Side-chain requirements for a minibinder against a bacterial FCP1 homology domain

The site considered here, on a bacterial FCP1 homology domain-containing protein, poses a problem of mixed chemistry. Aspartates, lysines, threonines and aromatic rings lie close together, many of them on loops. Covering nonpolar surface generally favors association, whereas taking water away from a polar group carries a cost unless a new partner replaces it. The binder, a 66-residue miniprotein with two main helices, has to reconcile these demands.

The target sequence is: MNIYLDIDGVILANDIQEAKHSKEFIKYLTDNHNVYWLTTHCKGDAEYTVNFVSRYFDPETIELLKKIKPTNWDTLKTEAIDFDKPFLWFDDQLFDSEKDELDCRNLLDSWIEIDLSKNVDQLKDLIENFPSKSNG

The starting binder sequence is: MSEEIRERIRIILEMYRTGDPEKNADDVEFDEADLTPEERRMVERLKQKVRRRRQRRLRERERQSQ

Modelled complex:
């Protein structure tokens, strides 16, 4: 399955701290799925993205993050999504335009809202009960 | 969305990406007549994200200087 992964609010808490369970979550995703960065910190250059986050993670996690593929988009993250394939999008917040792009395709449930301020263990919960999607 | 609006959004996104505390997202001006309500909400949220990151970076600098 294609996974689109944000950084801020998902694997980094408060922009400066590794989110709880992030190493296990990243390992699960990269071991089992086709993972892409979908983040303001990646505009076609995954090496830049890994360098950006490297100060927050241990060396083992950094090696996992290097497996994540880049995306390139202009103003809306939906520009980089391959809608012809099943996917999940892990992000703490979408713009209304991005929600509308998903909703008009009946894919709004492909967005998995991350809110670590409400559930600090959310990434572990997702590993244990990973969302299942019908073929889209 | 007009190309003028897109260009200004790109500037704000770059400010967020780099986290430069010398950059102020409020200096990026929009003609209010050119924004749909949806575009206005997007711009406001982006500016707020930049402000929060800027304030957090400034607080970190102050802690390091103590």

All structures here are modeled, so every effect on binding is a prediction and not a measurement. Each mutant is made from, and compared with, the parent sequence, meaning the best design up to that point. Mutations are always in the binder.

The first mutant combines M to V at position 42 with R to Y at position 45, and predicted binding suffers greatly. In the parent sequence, these second-helix residues share the target's F95: M42 also lies against target L76, while R45 touches target Q93 and hydrogen bonds to the backbone of L94. The mutant cannot be placed reliably on the target. A short, branched valine may fail to reach the patch, or a rigid tyrosine may fit it poorly, but the two effects cannot be separated.

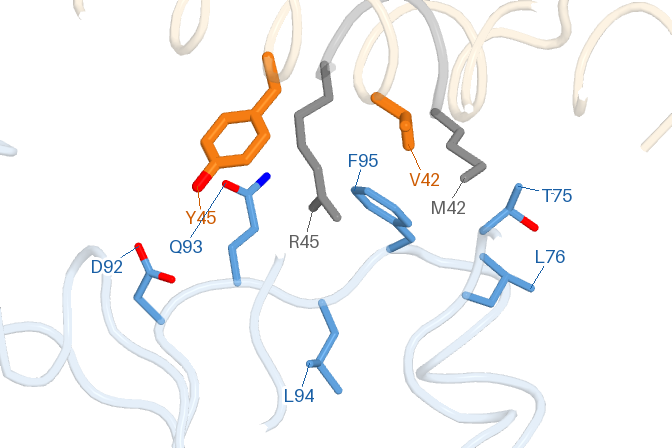
R to Y at position 45 and M to V at position 42, with old side chains in gray, new ones in orange, and target residues, including L76, Q93, L94 and F95, in blue. Dashes in these pictures mark polar contacts in a single prediction; only those that persist from model to model count as bonds in the text.

Changing I to Q at position 11 and L to Q at position 13 produces modeled binding about equal to that of the parent sequence. Both lie in the first helix, where position 11 makes no lasting contact in either form. Binder L13 rests on target W73 and T75, whereas Q13 touches target T40 and hydrogen bonds to K43 and the backbone of T75. Binder R6 also gains salt bridges to target D74 and E79. Polar contacts appear to compensate for the lost packing, and the parent sequence is retained.

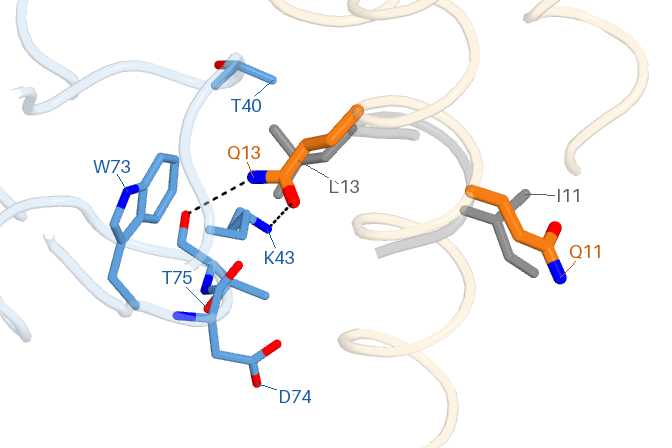
L to Q at position 13 and I to Q at position 11, with target T40, K43, W73, D74 and T75.

With R to A at position 59, predicted affinity holds steady. Neither side chain engages the target from this point late in the second helix, so the arginine seems dispensable, though the mutation is not adopted.

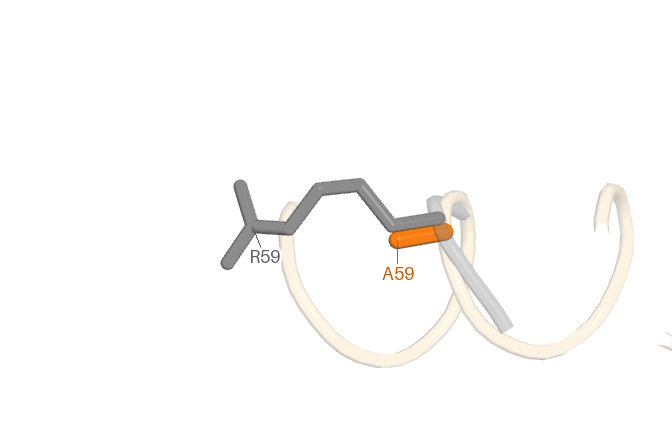
R to A at position 59, with the old binder overlaid on the new pose and no target residue near enough to draw.

The computed effect of L to M at position 13 is neutral. Methionine covers target W73 and T75 as leucine does, as suits an exchange between nonpolar residues of similar size. Elsewhere, binder Y16 and M42 gain contact with target H41 and T75, respectively, while binder R17 loses its hydrogen bond to target Y48 and binder R56 its salt bridge to target D15. These shifts may offset one another, and the parent sequence stands.

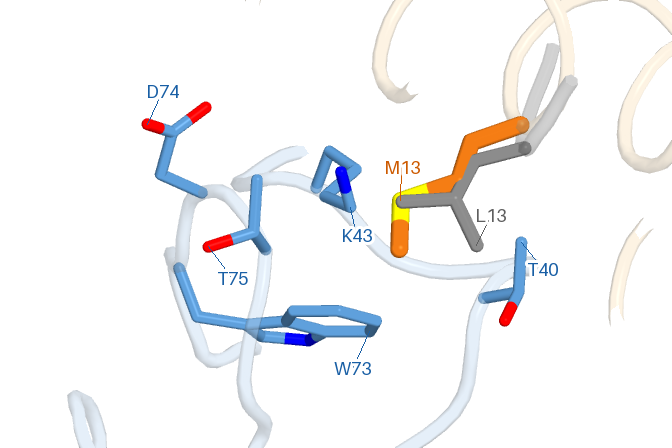
L to M at position 13, with target T40, K43, W73, D74 and T75.

Set against the parent sequence, a mutant with I to Q at position 11 and D to E at position 34 is predicted to be equivalent. Neither the helical position 11 nor the loop position 34 holds a contact with the target, before or after, which probably explains the tolerance. Neither mutation is kept.

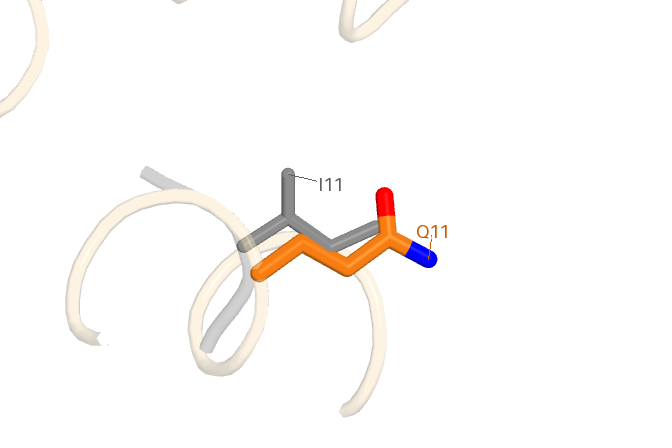
I to Q at position 11, with no target residue close enough to show.

Pairing R to V at position 17 with E to F at position 38 sharply weakens predicted affinity. Binder R17, in the first helix, lies across target T40, H41 and Y48 and hydrogen bonds to the tyrosine. Binder E38, in the second, contacts target D96 and hydrogen bonds to S97. The mutant has no dependable bound arrangement. Neither new side chain can supply those hydrogen bonds, and valine lacks arginine's reach, but either mutation could be responsible.

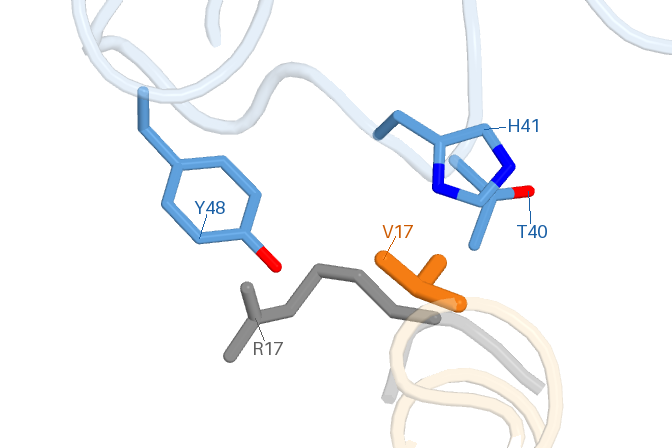
R to V at position 17, with the mutant overlaid on the earlier pose beside target T40, H41 and Y48.

When I to Q at position 9 accompanies R to K at position 56, modeled binding suffers severely. In the parent sequence, I9 of the first helix sits against target T75. R56 of the second helix forms a salt bridge with target D15, hydrogen bonds to the backbone of N14 and touches I16. Glutamine may be too polar for the first role, or lysine too limited in hydrogen bonding for the second, although the mutant's position is too uncertain to check either idea.

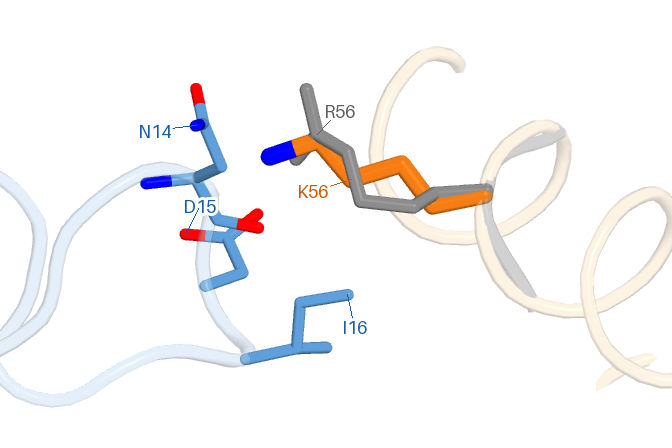
R to K at position 56, with the mutant overlaid on the earlier pose beside target N14, D15 and I16.

On its own, R to K at position 10 produces looser predicted binding. Binder R10 extends from the first helix to lie against target D74 and form a salt bridge with it, whereas the mutant yields no trustworthy complex. Since lysine preserves the charge, the loss suggests that arginine's length or its broad guanidinium group matters here.

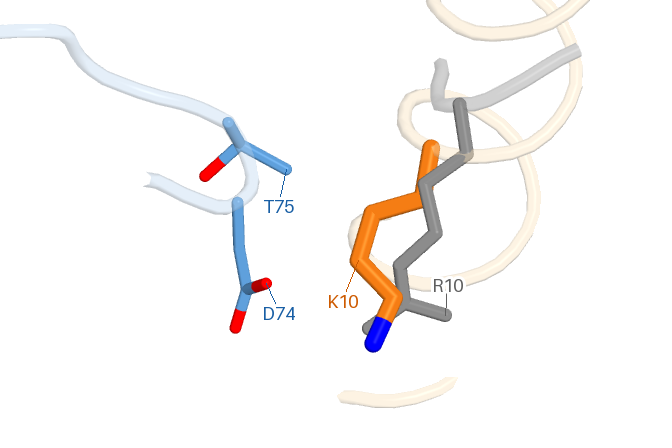
R to K at position 10, with target D74 and T75.

With R to D at position 17, expected affinity goes down steeply. No reliable bound model emerges, but a short carboxylate is unlikely to reproduce arginine's packing across target T40, H41 and Y48. This mutant shows that position 17 is sensitive by itself, without distinguishing lost reach from reversed charge. Lost reach would also fit the earlier valine mutant.

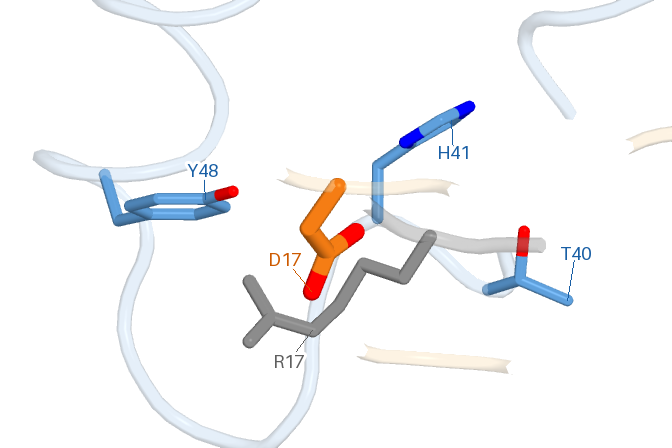
R to D at position 17, with target T40, H41 and Y48.

The joint effect of I to P at position 9 and L to I at position 46 is a large reduction in predicted binding. Binder I9 normally meets target T75, and binder L46, in the second helix, meets target F95. The mutant's contacts cannot be assigned with confidence. Proline lacks a backbone amide hydrogen and may disrupt the first helix, while isoleucine's different branching may impair packing on the ring. The starting design remains the parent sequence.

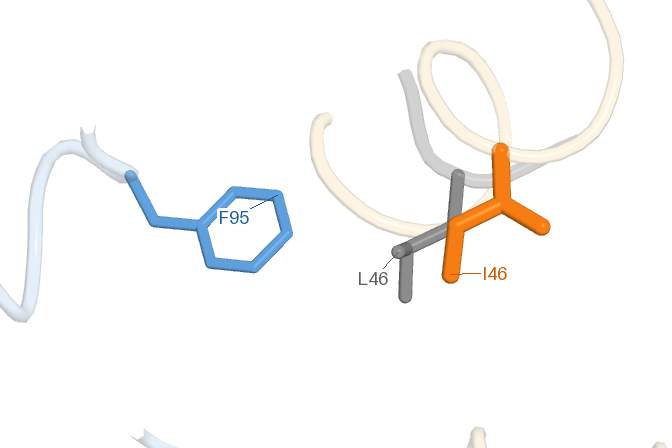
L to I at position 46, with the mutant overlaid on the earlier pose beside target F95.

Relative to the parent sequence, the mutant with E to A at position 38 and R to Q at position 45 is predicted to bind more strongly. Binder E38 hydrogen bonds to target S97 but sits near the like charge of target D100, whereas A38 only grazes S97. Binder Q45 keeps arginine's contact with target F95 and gives up those with Q93 and L94. Relief of charge repulsion may outweigh the lost hydrogen bonds, although neither mutation is tested alone. Both are carried forward.

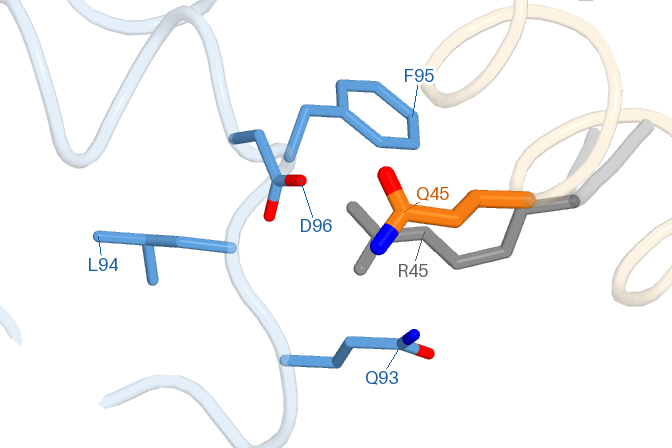
R to Q at position 45, with target Q93, L94, F95 and D96.

In this new parent sequence, R to K at position 53 leaves predicted affinity essentially as it is. Binder R53, in the second helix, now forms salt bridges with target D8 and D15, while K53 simply rests against D15. The contacts do not explain why losing the bridges costs so little. Arginine is retained.

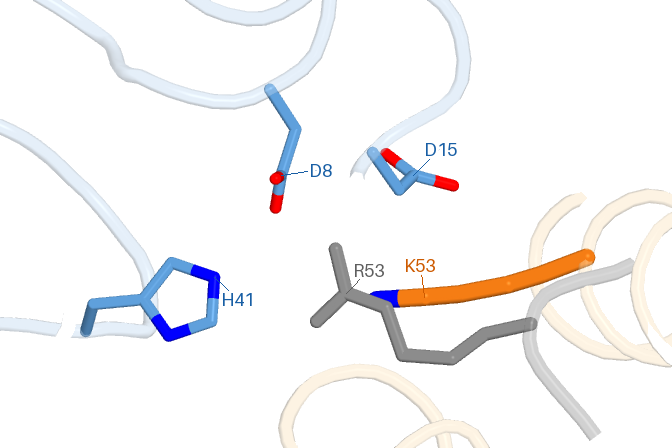
R to K at position 53, with target D8, D15 and H41.

For L to Q at position 13 alone, modeled binding improves. The binder trades leucine's packing on target W73 and T75 for hydrogen bonds to target K43 and the backbone of D74, a role suited to an amide that can both accept and donate. The gain comes even though binder R6 loses a hydrogen bond to target T75, binder M42 leaves target L76, and binder K49 approaches the like charge of target K77. The same mutation is neutral in the starting design when paired with Q11, so its benefit seems to depend on the surrounding sequence. Q13 joins the parent sequence.

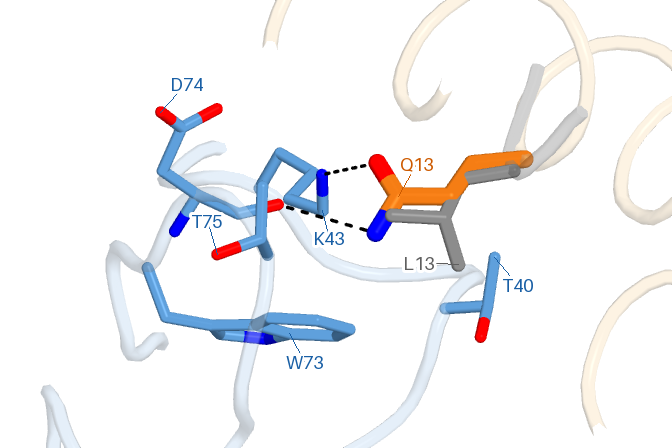
L to Q at position 13, with target T40, K43, W73, D74 and T75.

Changing D to N at position 20 produces equivalent computed binding. This loop residue has no persistent target contact, whether charged or neutral. Binder R41 loses its packing against target D96 without evident cost, and the mutation is not kept.

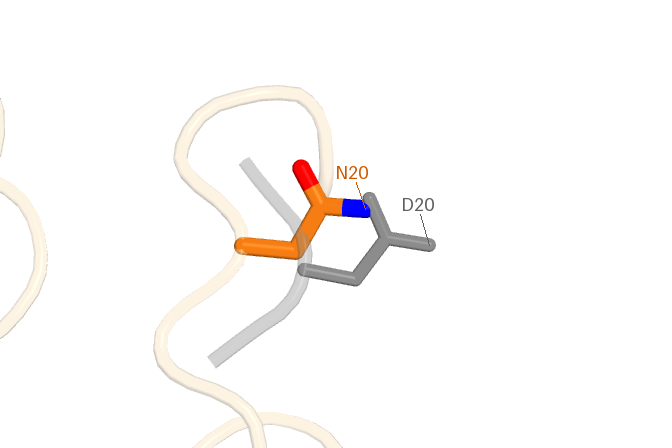
D to N at position 20, with no target residue near enough to draw.

With R to I at position 53 and R to M at position 56, predicted affinity holds steady. The salt bridges to target D8 and D15 disappear. I53 only brushes target H41, while M56 settles against target N14 and I16. Elsewhere, binder R6 and the R17 backbone gain hydrogen bonds to target T75 and Y48, and binder Q13 meets target T40, but binder R41 and Q45 lose contacts with target D96. The new interactions may compensate for the old, suggesting that these salt bridges are replaceable. The parent sequence is unchanged.

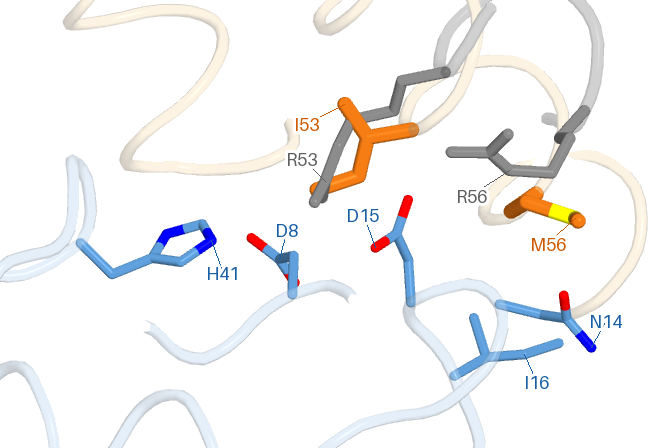
R to I at position 53 and R to M at position 56, with target D8, N14, D15, I16 and H41.

The effect of E to A at position 7 together with M to L at position 42 is a large improvement in predicted binding. Binder M42 by now touches only target F95, whereas L42 spans both L76 and F95. Leucine is less flexible than methionine and longer than valine, and may fit this nonpolar patch better than either. Position 7 has no stable target contact in either form, but alanine could stabilize the first helix, so the credit belongs to the pair. Both enter the parent sequence.

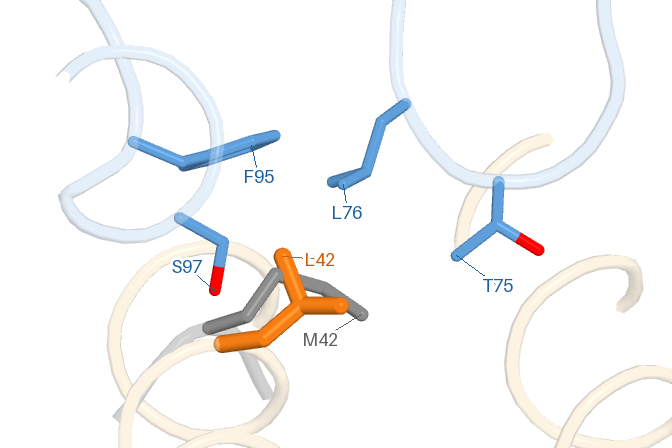
M to L at position 42, with target T75, L76, F95 and S97.

Against that parent sequence, a mutant with R to Q at position 10 and K to P at position 49 is predicted to bind far more weakly. The salt bridge from binder R10 to target D74 becomes a hydrogen bond. P49 loses lysine's contact with target F95, and binder R17 no longer lies against target Y48. Any benefit from removing a like charge near target K77 is apparently overwhelmed, perhaps by the lost salt bridge, by proline distorting the second helix, or by both. The mutant is discarded.

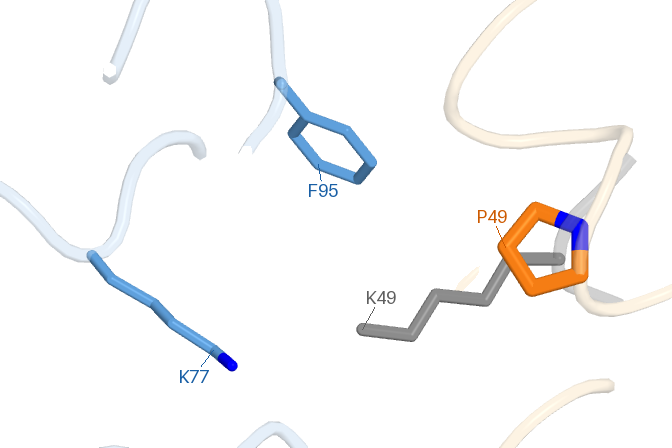
K to P at position 49, with target K77 and F95.

The best design therefore carries E to A at position 7, L to Q at position 13, E to A at position 38, M to L at position 42 and R to Q at position 45. It is predicted to bind far better than the starting design, and its interface is modeled with confidence.

Its sequence is: MSEEIRARIRIIQEMYRTGDPEKNADDVEFDEADLTPAERRLVEQLKQKVRRRRQRRLRERERQSQ

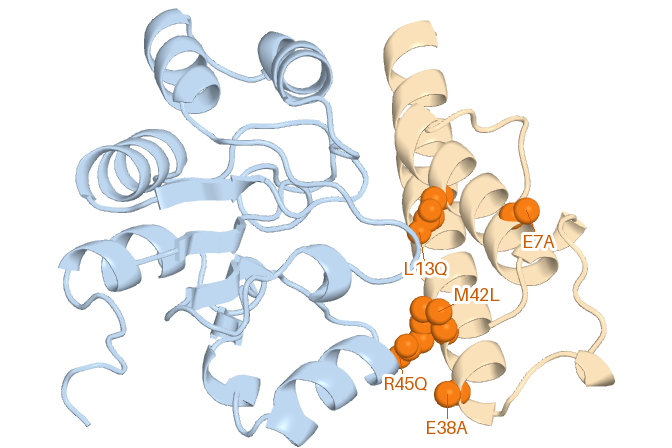
The whole final complex, with the target in pale blue, the binder in pale orange, and side chains that differ from the start as orange spheres.

The predictions favor a binder whose first helix offers long or polar side chains to specific partners: arginine at position 10 for target D74, glutamine at 13 for target K43 and the D74 backbone, and arginine at 17 for target T40 and Y48. Nonpolar I9 covers target T75, and binder Y16 contacts target D8, T40 and H41, although no mutant tests that tyrosine. On the second helix, they favor enclosing target F95 with L42, Q45, L46 and K49, with L42 also reaching target L76. Binder R41 and Q45 engage target D96, and the preferred designs have a small, uncharged residue at position 38. Binder R53 and R56 pair with target aspartates but tolerate some substitution.

The models argue against lysine at position 10 and aspartate at position 17. With less certainty, because the evidence comes from paired mutations, they also disfavor proline within either helix, valine at 17 or 42, aromatic residues at 38 or 45, and an acidic side chain facing target D100.